Biochemist: The target is a PH domain-containing protein from Intramacronucleata, possibly just one domain of it: MIMKEGWIFKRSRYLQQWKKRYAVLTKDHLLTFREKGTYINPTEAIKMDVCSTVKSSDDEINKEFSFKLDIAGTTFFFYAESYEEKEGWIGALGRSMIKPSIMIDEAFDNEYM

The starting antibody Fv, numbered sequentially along each chain, is: VH: QVQLQESGPGLVAPSQSLSITCTVSGFSLTSYAVNWVRQPPGKGLEWLGMIDYNGNTYYNSALKSRLSISKDNSKSQVFLKMNSLHTDDTARYYCARLDPFAFWYWGQGTTVTVSS VL: DIVLTQSPASLSASVGETVTITCRASGNVFDFLAWYQQKQGKSPQLLVYYADYLKDGVPSRFSGSGSGTQYSLKINSLQPDDFGSYYCQHNFIAPLTFGGGTKLEIK

Here is the predicted structure of the unmutated complex.
């Protein structure tokens, strides 16, 4: 039921300060908490079905291992402790948004086989 | 095997204080939050408060002025204290462990009767 | 504080019937919603967590659903063992309040 969890850094919206957060990705939400182990009082509860994109932001905000999550009118920025963890989060978040692009590739491949 | 067991005074007079101990086994209080819940006879469940693994406490808004939750990690014990008891505080008192998104493990509860 | 309004408060049903219990939250609880069963004289037992996840060992005739402020517990094909009280509870922000309960009785 938890797809991915771990410590991560999340940028505050007004002061743009990096805060350490415990992130938990469920089937429906990306949740962030101030502490590990309670799973209450989240600092964010982002519903994944309203998210439009997840992608790297290293060059955009000059922060190594960073990535962003876009929803209507709001962008959330995060960074991980390593490239591997960053890529793991991008992959997990991308899968949770469910995009219907694979069917075209399957139909095309079948015709040339 | 996770277990929680409540121990309390049984009978207490009005205006006095209630002290209940939750003794836990099979897990560390440094890894899990413990919650207190009560149930008056024939009535529903009422959340009283919680102590998390770092010792932070959270309380029922209506009872906050009378409640105190603490713990001793080395003794695997969580403590509930309630001051200025009323007969309406007669209930079965439970402790429960918070796991992701629910109370997964409950004690069997201890009955406290507030009567003169 | 988030208030959970549970309905109905009591329900009479026969073995084999299908029943639904509802829980309305006064604010969004973001699927942080659990259901418990309590048999007389016993501690509550977890049935459903995170709105629609069934605890291992709970019969599949139980199911949870809902989102936002509206949640439901459905029990298909009632068995004698299913009679008792049911509570919803949120675990979103403290205080972690319970619904008022639903007593399910044999008809």

Where does it sit?

Structural biologist: Across target strand residues such as H29, L31 and F33, with the N-terminus, the T26–D28 loop and the E35–P42 loop around them. These structures and binding effects, however plausible, are all computed rather than measured. Binder residues carry VH or VL; the others are the target's.

Biochemist: If we make VH N56Y with VL Y50F, do we lose affinity?

Structural biologist: No, predicted affinity is kept, so the start remains the incumbent. VH N56 only grazes E35, and tyrosine finds no steady partner. In CDR-L2, phenylalanine gives up the hydrogen bonds from VL Y50 to T26 and H29 but packs against both and L31, which may compensate.

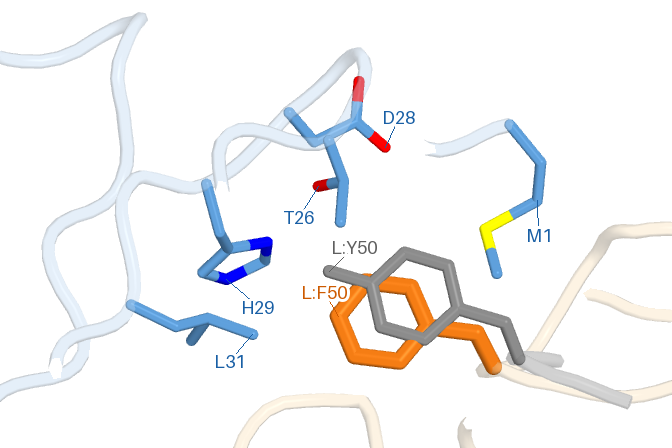
VL Y50F near target T26, H29 and L31, with the old side chain gray, the new one orange and the target blue. Here and below, any dashes link polar atoms that lie close in one sampled model; a bond that most other predictions lack is treated as absent in the text.

Biochemist: Give me a call on VL F30M/Y49L: keep, cut, or indifferent?

Structural biologist: Indifferent; modelled binding is flat. VL F30 in CDR-L1 rests on H29 and A45, and framework VL Y49 on M1. Their replacements hardly reach those partners, suggesting that neither ring contributes much.

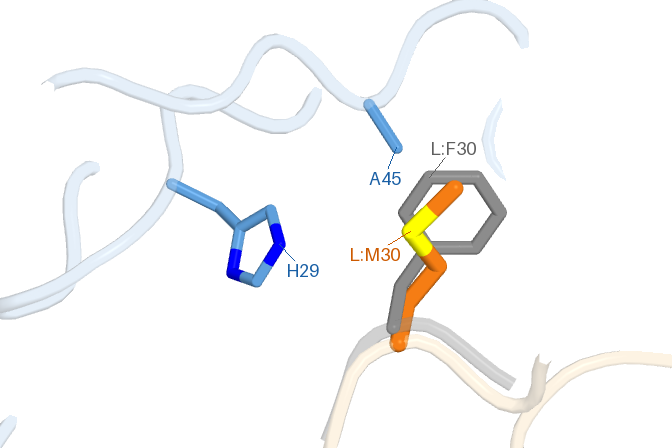
VL F30M with target H29 and A45.

Biochemist: What is your best estimate for VH F101I with VL F92I: stronger, weaker or preserved?

Structural biologist: Much weaker, by this prediction. VH F101 in CDR-H3 nestles among M1, T26, L31 and Y39, while VL F92 in CDR-L3 lies on P42 and bonds backbone to backbone with N41. The variant has no reliable docked position. Isoleucine may poorly replace a broad ring, but I cannot say at which site.

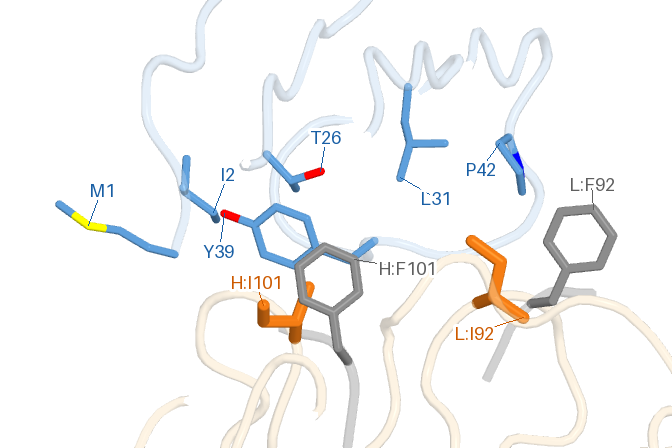
VH F101I and VL F92I with target M1, T26, L31, Y39 and P42.

Biochemist: Does VH D52G cost us affinity?

Structural biologist: No, computed affinity holds, and the incumbent stays. This CDR-H2 aspartate touches T38 but sits near the like-charged E35. Glycine removes both the repulsion and the contact, which perhaps cancel.

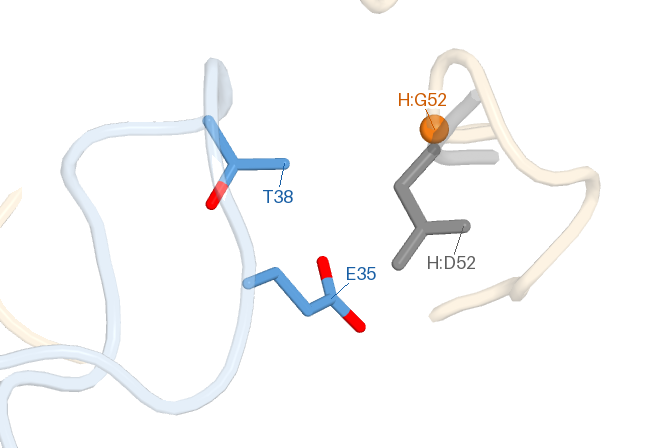
VH D52G with target E35 and T38.

Biochemist: Keep, cut, or indifferent on VL F30L/D31N?

Structural biologist: Indifferent; predicted binding is level. Leucine leaves H29 and A45 for A107. Asparagine removes the negative charge of VL D31 beside D28, but loses most of its contact with H29. Again, relieving a repulsion brings no net gain.

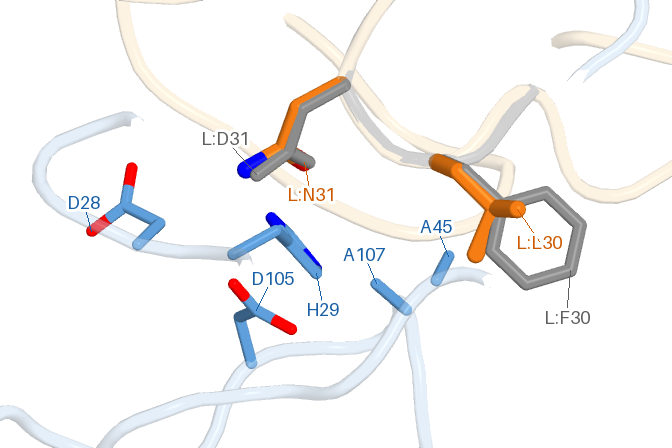
VL F30L/D31N, the old binder laid onto the new pose, with target D28, H29, A45 and A107.

Biochemist: Would VH Y53W with VL F92V strengthen, weaken or preserve binding?

Structural biologist: Weaken it greatly, by this estimate. In CDR-H2, tryptophan keeps the tyrosine's hydrogen bond to the K36 backbone and its packing on K36 and G37, but loses T38. Valine retains the N41 and P42 contacts, while VH F101 loses Y39. These modest shifts don't clearly explain such a drop, or say which substitution causes it.

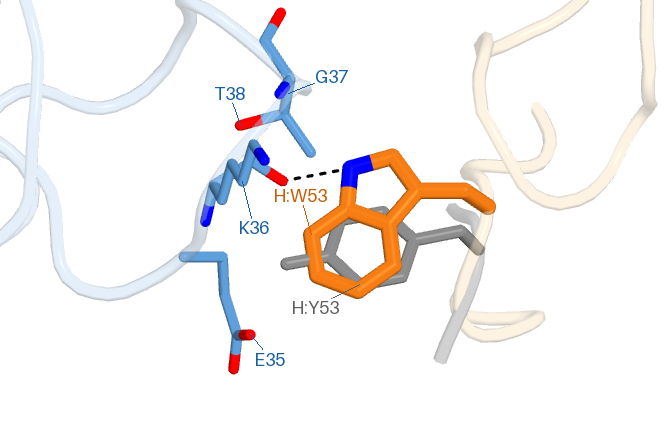
VH Y53W with target K36, G37 and T38.

Biochemist: If we make VH D52G/L98H, do we lose affinity?

Structural biologist: No, we are predicted to gain it, and this becomes the incumbent. VH L98 in CDR-H3 simply leans on T38, whereas histidine hydrogen-bonds to its backbone. Glycine again removes the charge near E35, and VH Y58 now packs on I40. Since VH D52G alone is neutral, I infer that the histidine helps, possibly needing the glycine alongside it.

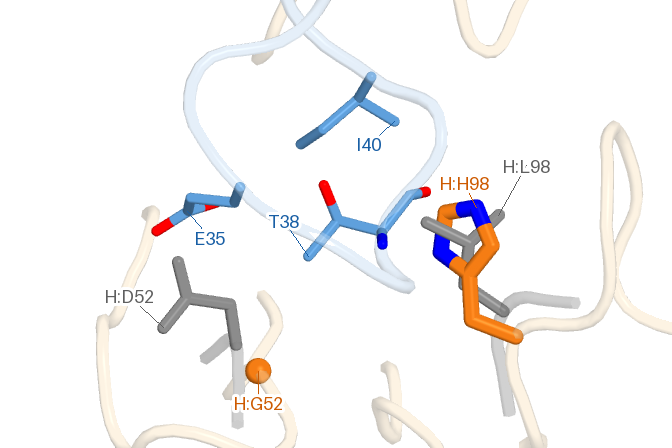
VH D52G/L98H with target E35, T38 and I40.

Biochemist: Your call on VL Y53R?

Structural biologist: Cut; modelled binding worsens. This CDR-L2 tyrosine lies against M1 and K27. Arginine forms a salt bridge with D28 and still touches K27, but brings positive charge beside that lysine and loses M1. VH F101 also loses Y39. The salt bridge apparently cannot pay for all that.

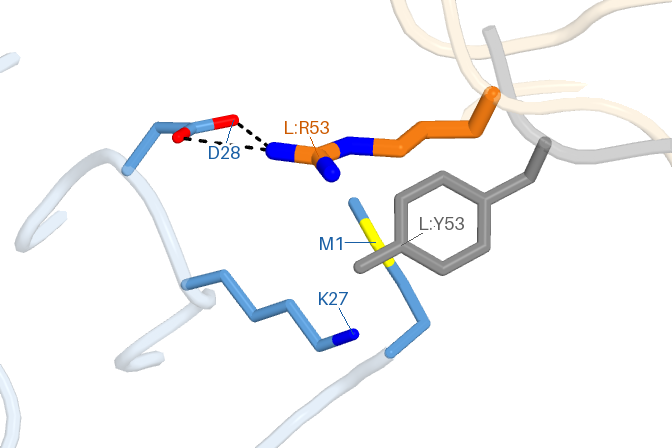
VL Y53R with target M1, K27 and D28.

Biochemist: And your best estimate for VH Y53I?

Structural biologist: Stronger binding, as computed, so we carry it forward. Isoleucine keeps the packing on K36 while giving up G37 and the hydrogen bond to the K36 backbone. Lost contacts don't explain a gain; perhaps a smaller side chain fits this loop more comfortably.

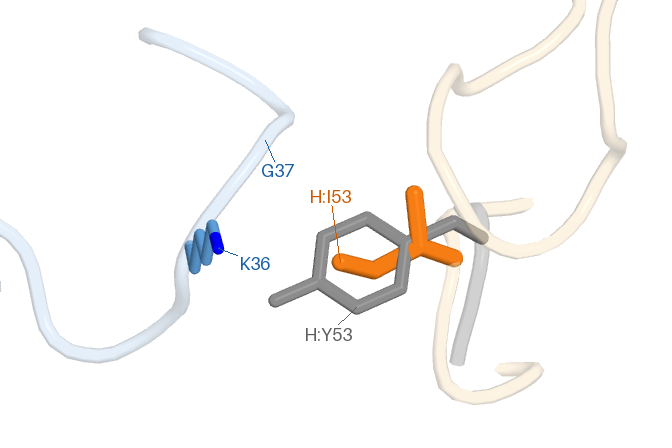
VH Y53I with target K36 and G37.

Biochemist: Do we lose affinity with VH P100D?

Structural biologist: Yes, predicted affinity falls steeply. In the incumbent, this CDR-H3 proline sits against I2 and Y39; aspartate keeps only I2. A carboxylate is probably costly against this nonpolar surface, and the loop may miss proline's rigidity.

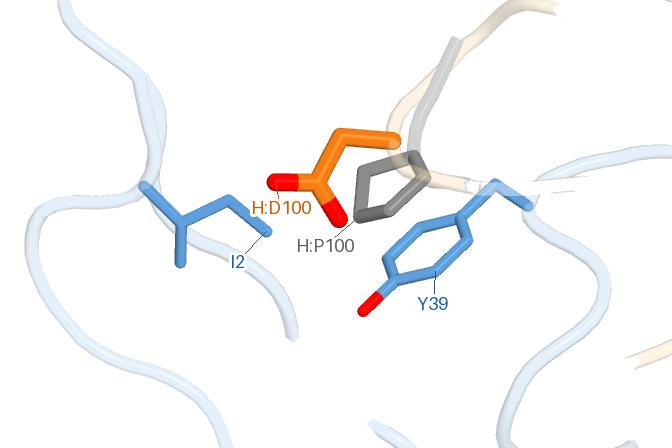
VH P100D with target I2 and Y39.

Biochemist: Keep, cut, or indifferent on VH H98M with VL F32L?

Structural biologist: Indifferent; expected binding barely moves, so the incumbent stands. Methionine loses the hydrogen bond to T38 and only skims T38, Y39 and I40. In CDR-L1, VL F32 covers L31 and F33, whereas leucine just brushes L31. VL F30 picks up H29, perhaps compensating, but neither that hydrogen bond nor the ring at VL 32 looks indispensable.

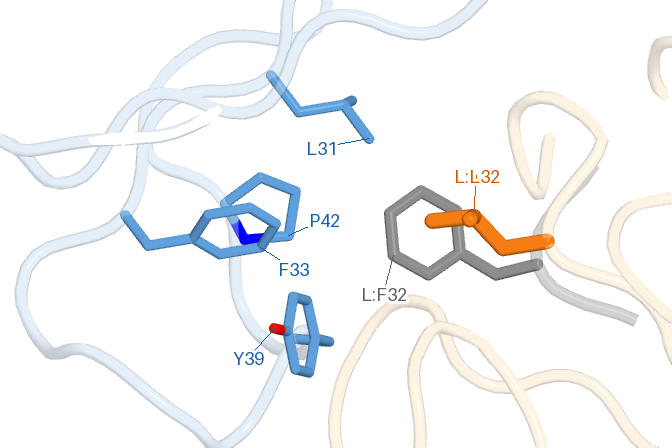
VL F32L with target L31, F33, Y39 and P42.

Biochemist: Does VH H98D with VL A94P strengthen, weaken or preserve binding?

Structural biologist: It weakens it sharply, in the prediction. Aspartate loses the bond to T38 and scarcely reaches it. In CDR-L3, proline packs on I40 but has no amide hydrogen, and the backbone hydrogen bond from VL A94 to N41 disappears. VH Y58 also leaves I40. Since methionine is tolerated at VH 98, I suspect the new charge, the proline, or both.

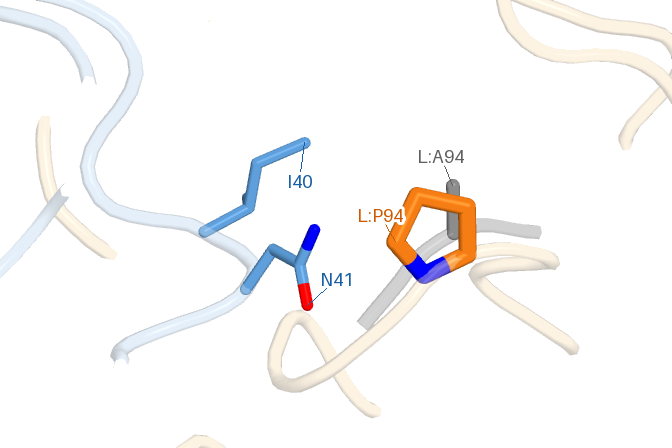
VL A94P with target I40 and N41.

Biochemist: If we make VH F101N with VL Y53R, does affinity drop?

Structural biologist: Yes, modelled affinity drops heavily. Asparagine holds none of the phenylalanine's contacts with M1, T26, L31 and Y39. Arginine again sits near the like-charged K27, now without a salt bridge, and VL F32 and VL Y50 lose packing too. Arginine alone does less harm on an earlier incumbent, so emptying that largely hydrophobic patch probably adds to the damage.

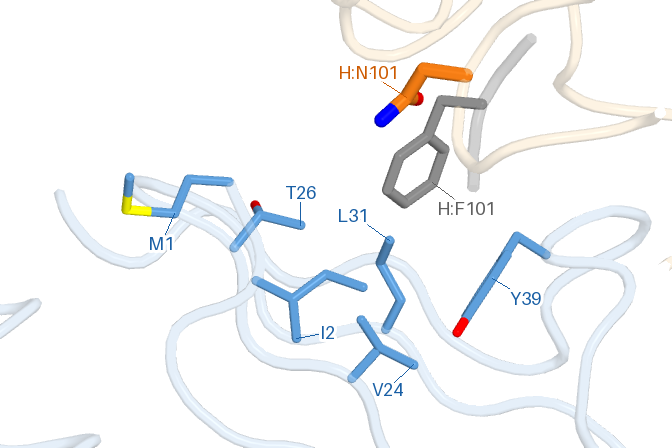
VH F101N with target M1, T26, L31 and Y39.

Biochemist: Give me a call on VH P100E with VL Y53I.

Structural biologist: Cut; predicted binding is far worse. Glutamate still touches I2 and Y39, and isoleucine still touches M1 and K27, so the contacts don't explain it. The result echoes VH P100D and suggests that an acid is unwelcome there, though the isoleucine may share the blame.

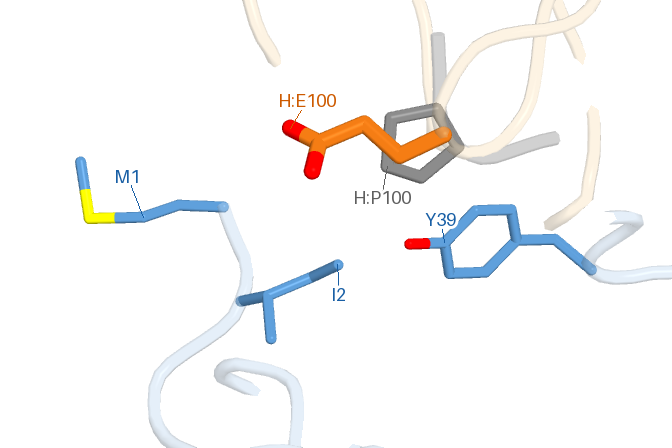
VH P100E with target M1, I2 and Y39.

Biochemist: How do you estimate VL F30V/A94T?

Structural biologist: It strengthens computed binding and becomes the incumbent. Valine packs on H29, where the phenylalanine rests on A45. Threonine keeps the backbone hydrogen bond to N41 and adds another through its hydroxyl. That is an attractive explanation, but neither substitution appears alone, so the credit goes to the pair.

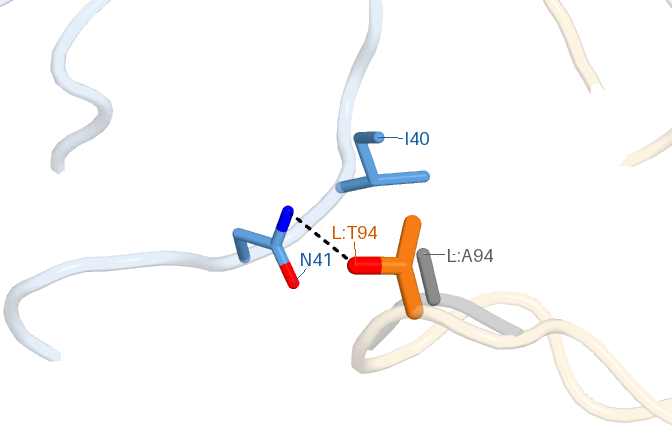
VL A94T with target I40 and N41.

Biochemist: If we make VH I53T, do we lose affinity?

Structural biologist: No, predicted affinity is about the same, and isoleucine stays. Threonine trades packing on K36 for a hydrogen bond to its backbone and contact with G37, while VH N56 gains contact with E35. Both compact, branched residues serve, so size may matter more here than polarity.

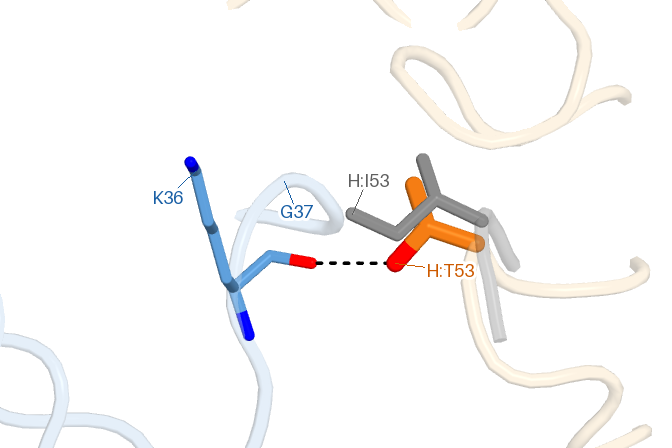
VH I53T with target K36 and G37.

Biochemist: Which design comes out best overall?

Structural biologist: The one carrying VH D52G/Y53I/L98H and VL F30V/A94T. It is predicted to bind far better than the start, with a confidently modelled interface: VH: QVQLQESGPGLVAPSQSLSITCTVSGFSLTSYAVNWVRQPPGKGLEWLGMIGINGNTYYNSALKSRLSISKDNSKSQVFLKMNSLHTDDTARYYCARHDPFAFWYWGQGTTVTVSS VL: DIVLTQSPASLSASVGETVTITCRASGNVVDFLAWYQQKQGKSPQLLVYYADYLKDGVPSRFSGSGSGTQYSLKINSLQPDDFGSYYCQHNFITPLTFGGGTKLEIK

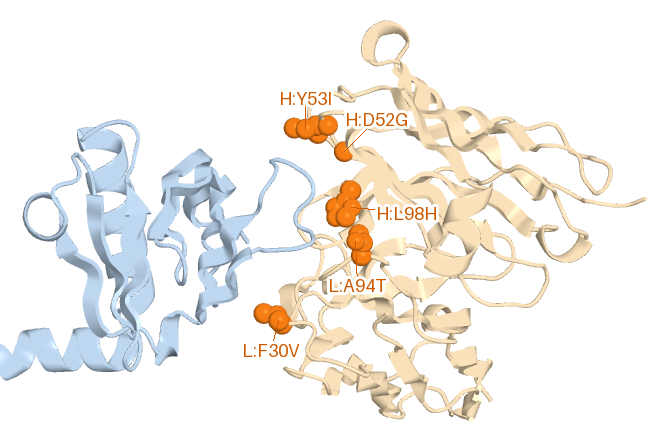
The whole final complex, target pale blue and binder pale orange, with side chains that differ from the start as orange spheres.

Biochemist: So what does this target want from a binder?

Structural biologist: The predictions favor a nonpolar core: proline at VH 100 against I2 and Y39, and phenylalanine at VH 101 against T26, L31 and Y39. They favor tyrosine over arginine at VL 53, beside M1 and K27. Phenylalanine at VL 92, on P42, is worth retaining, although its replacements only appear alongside other substitutions.

Along the target's E35–P42 loop, they favor histidine at VH 98 for the T38 backbone, paired with glycine at VH 52, and compact isoleucine or threonine at VH 53 by K36. Threonine at VL 94 bonds to N41 and comes paired with valine at VL 30. VL 30, 31, 32, 49 and 50 tolerate the substitutions tried.

They disfavor acids at VH 100, giving up the ring at VH 101, and positive charge next to K27. With less certainty, because each comes in a pair, avoid tryptophan at VH 53, aspartate at VH 98 and proline at VL 94.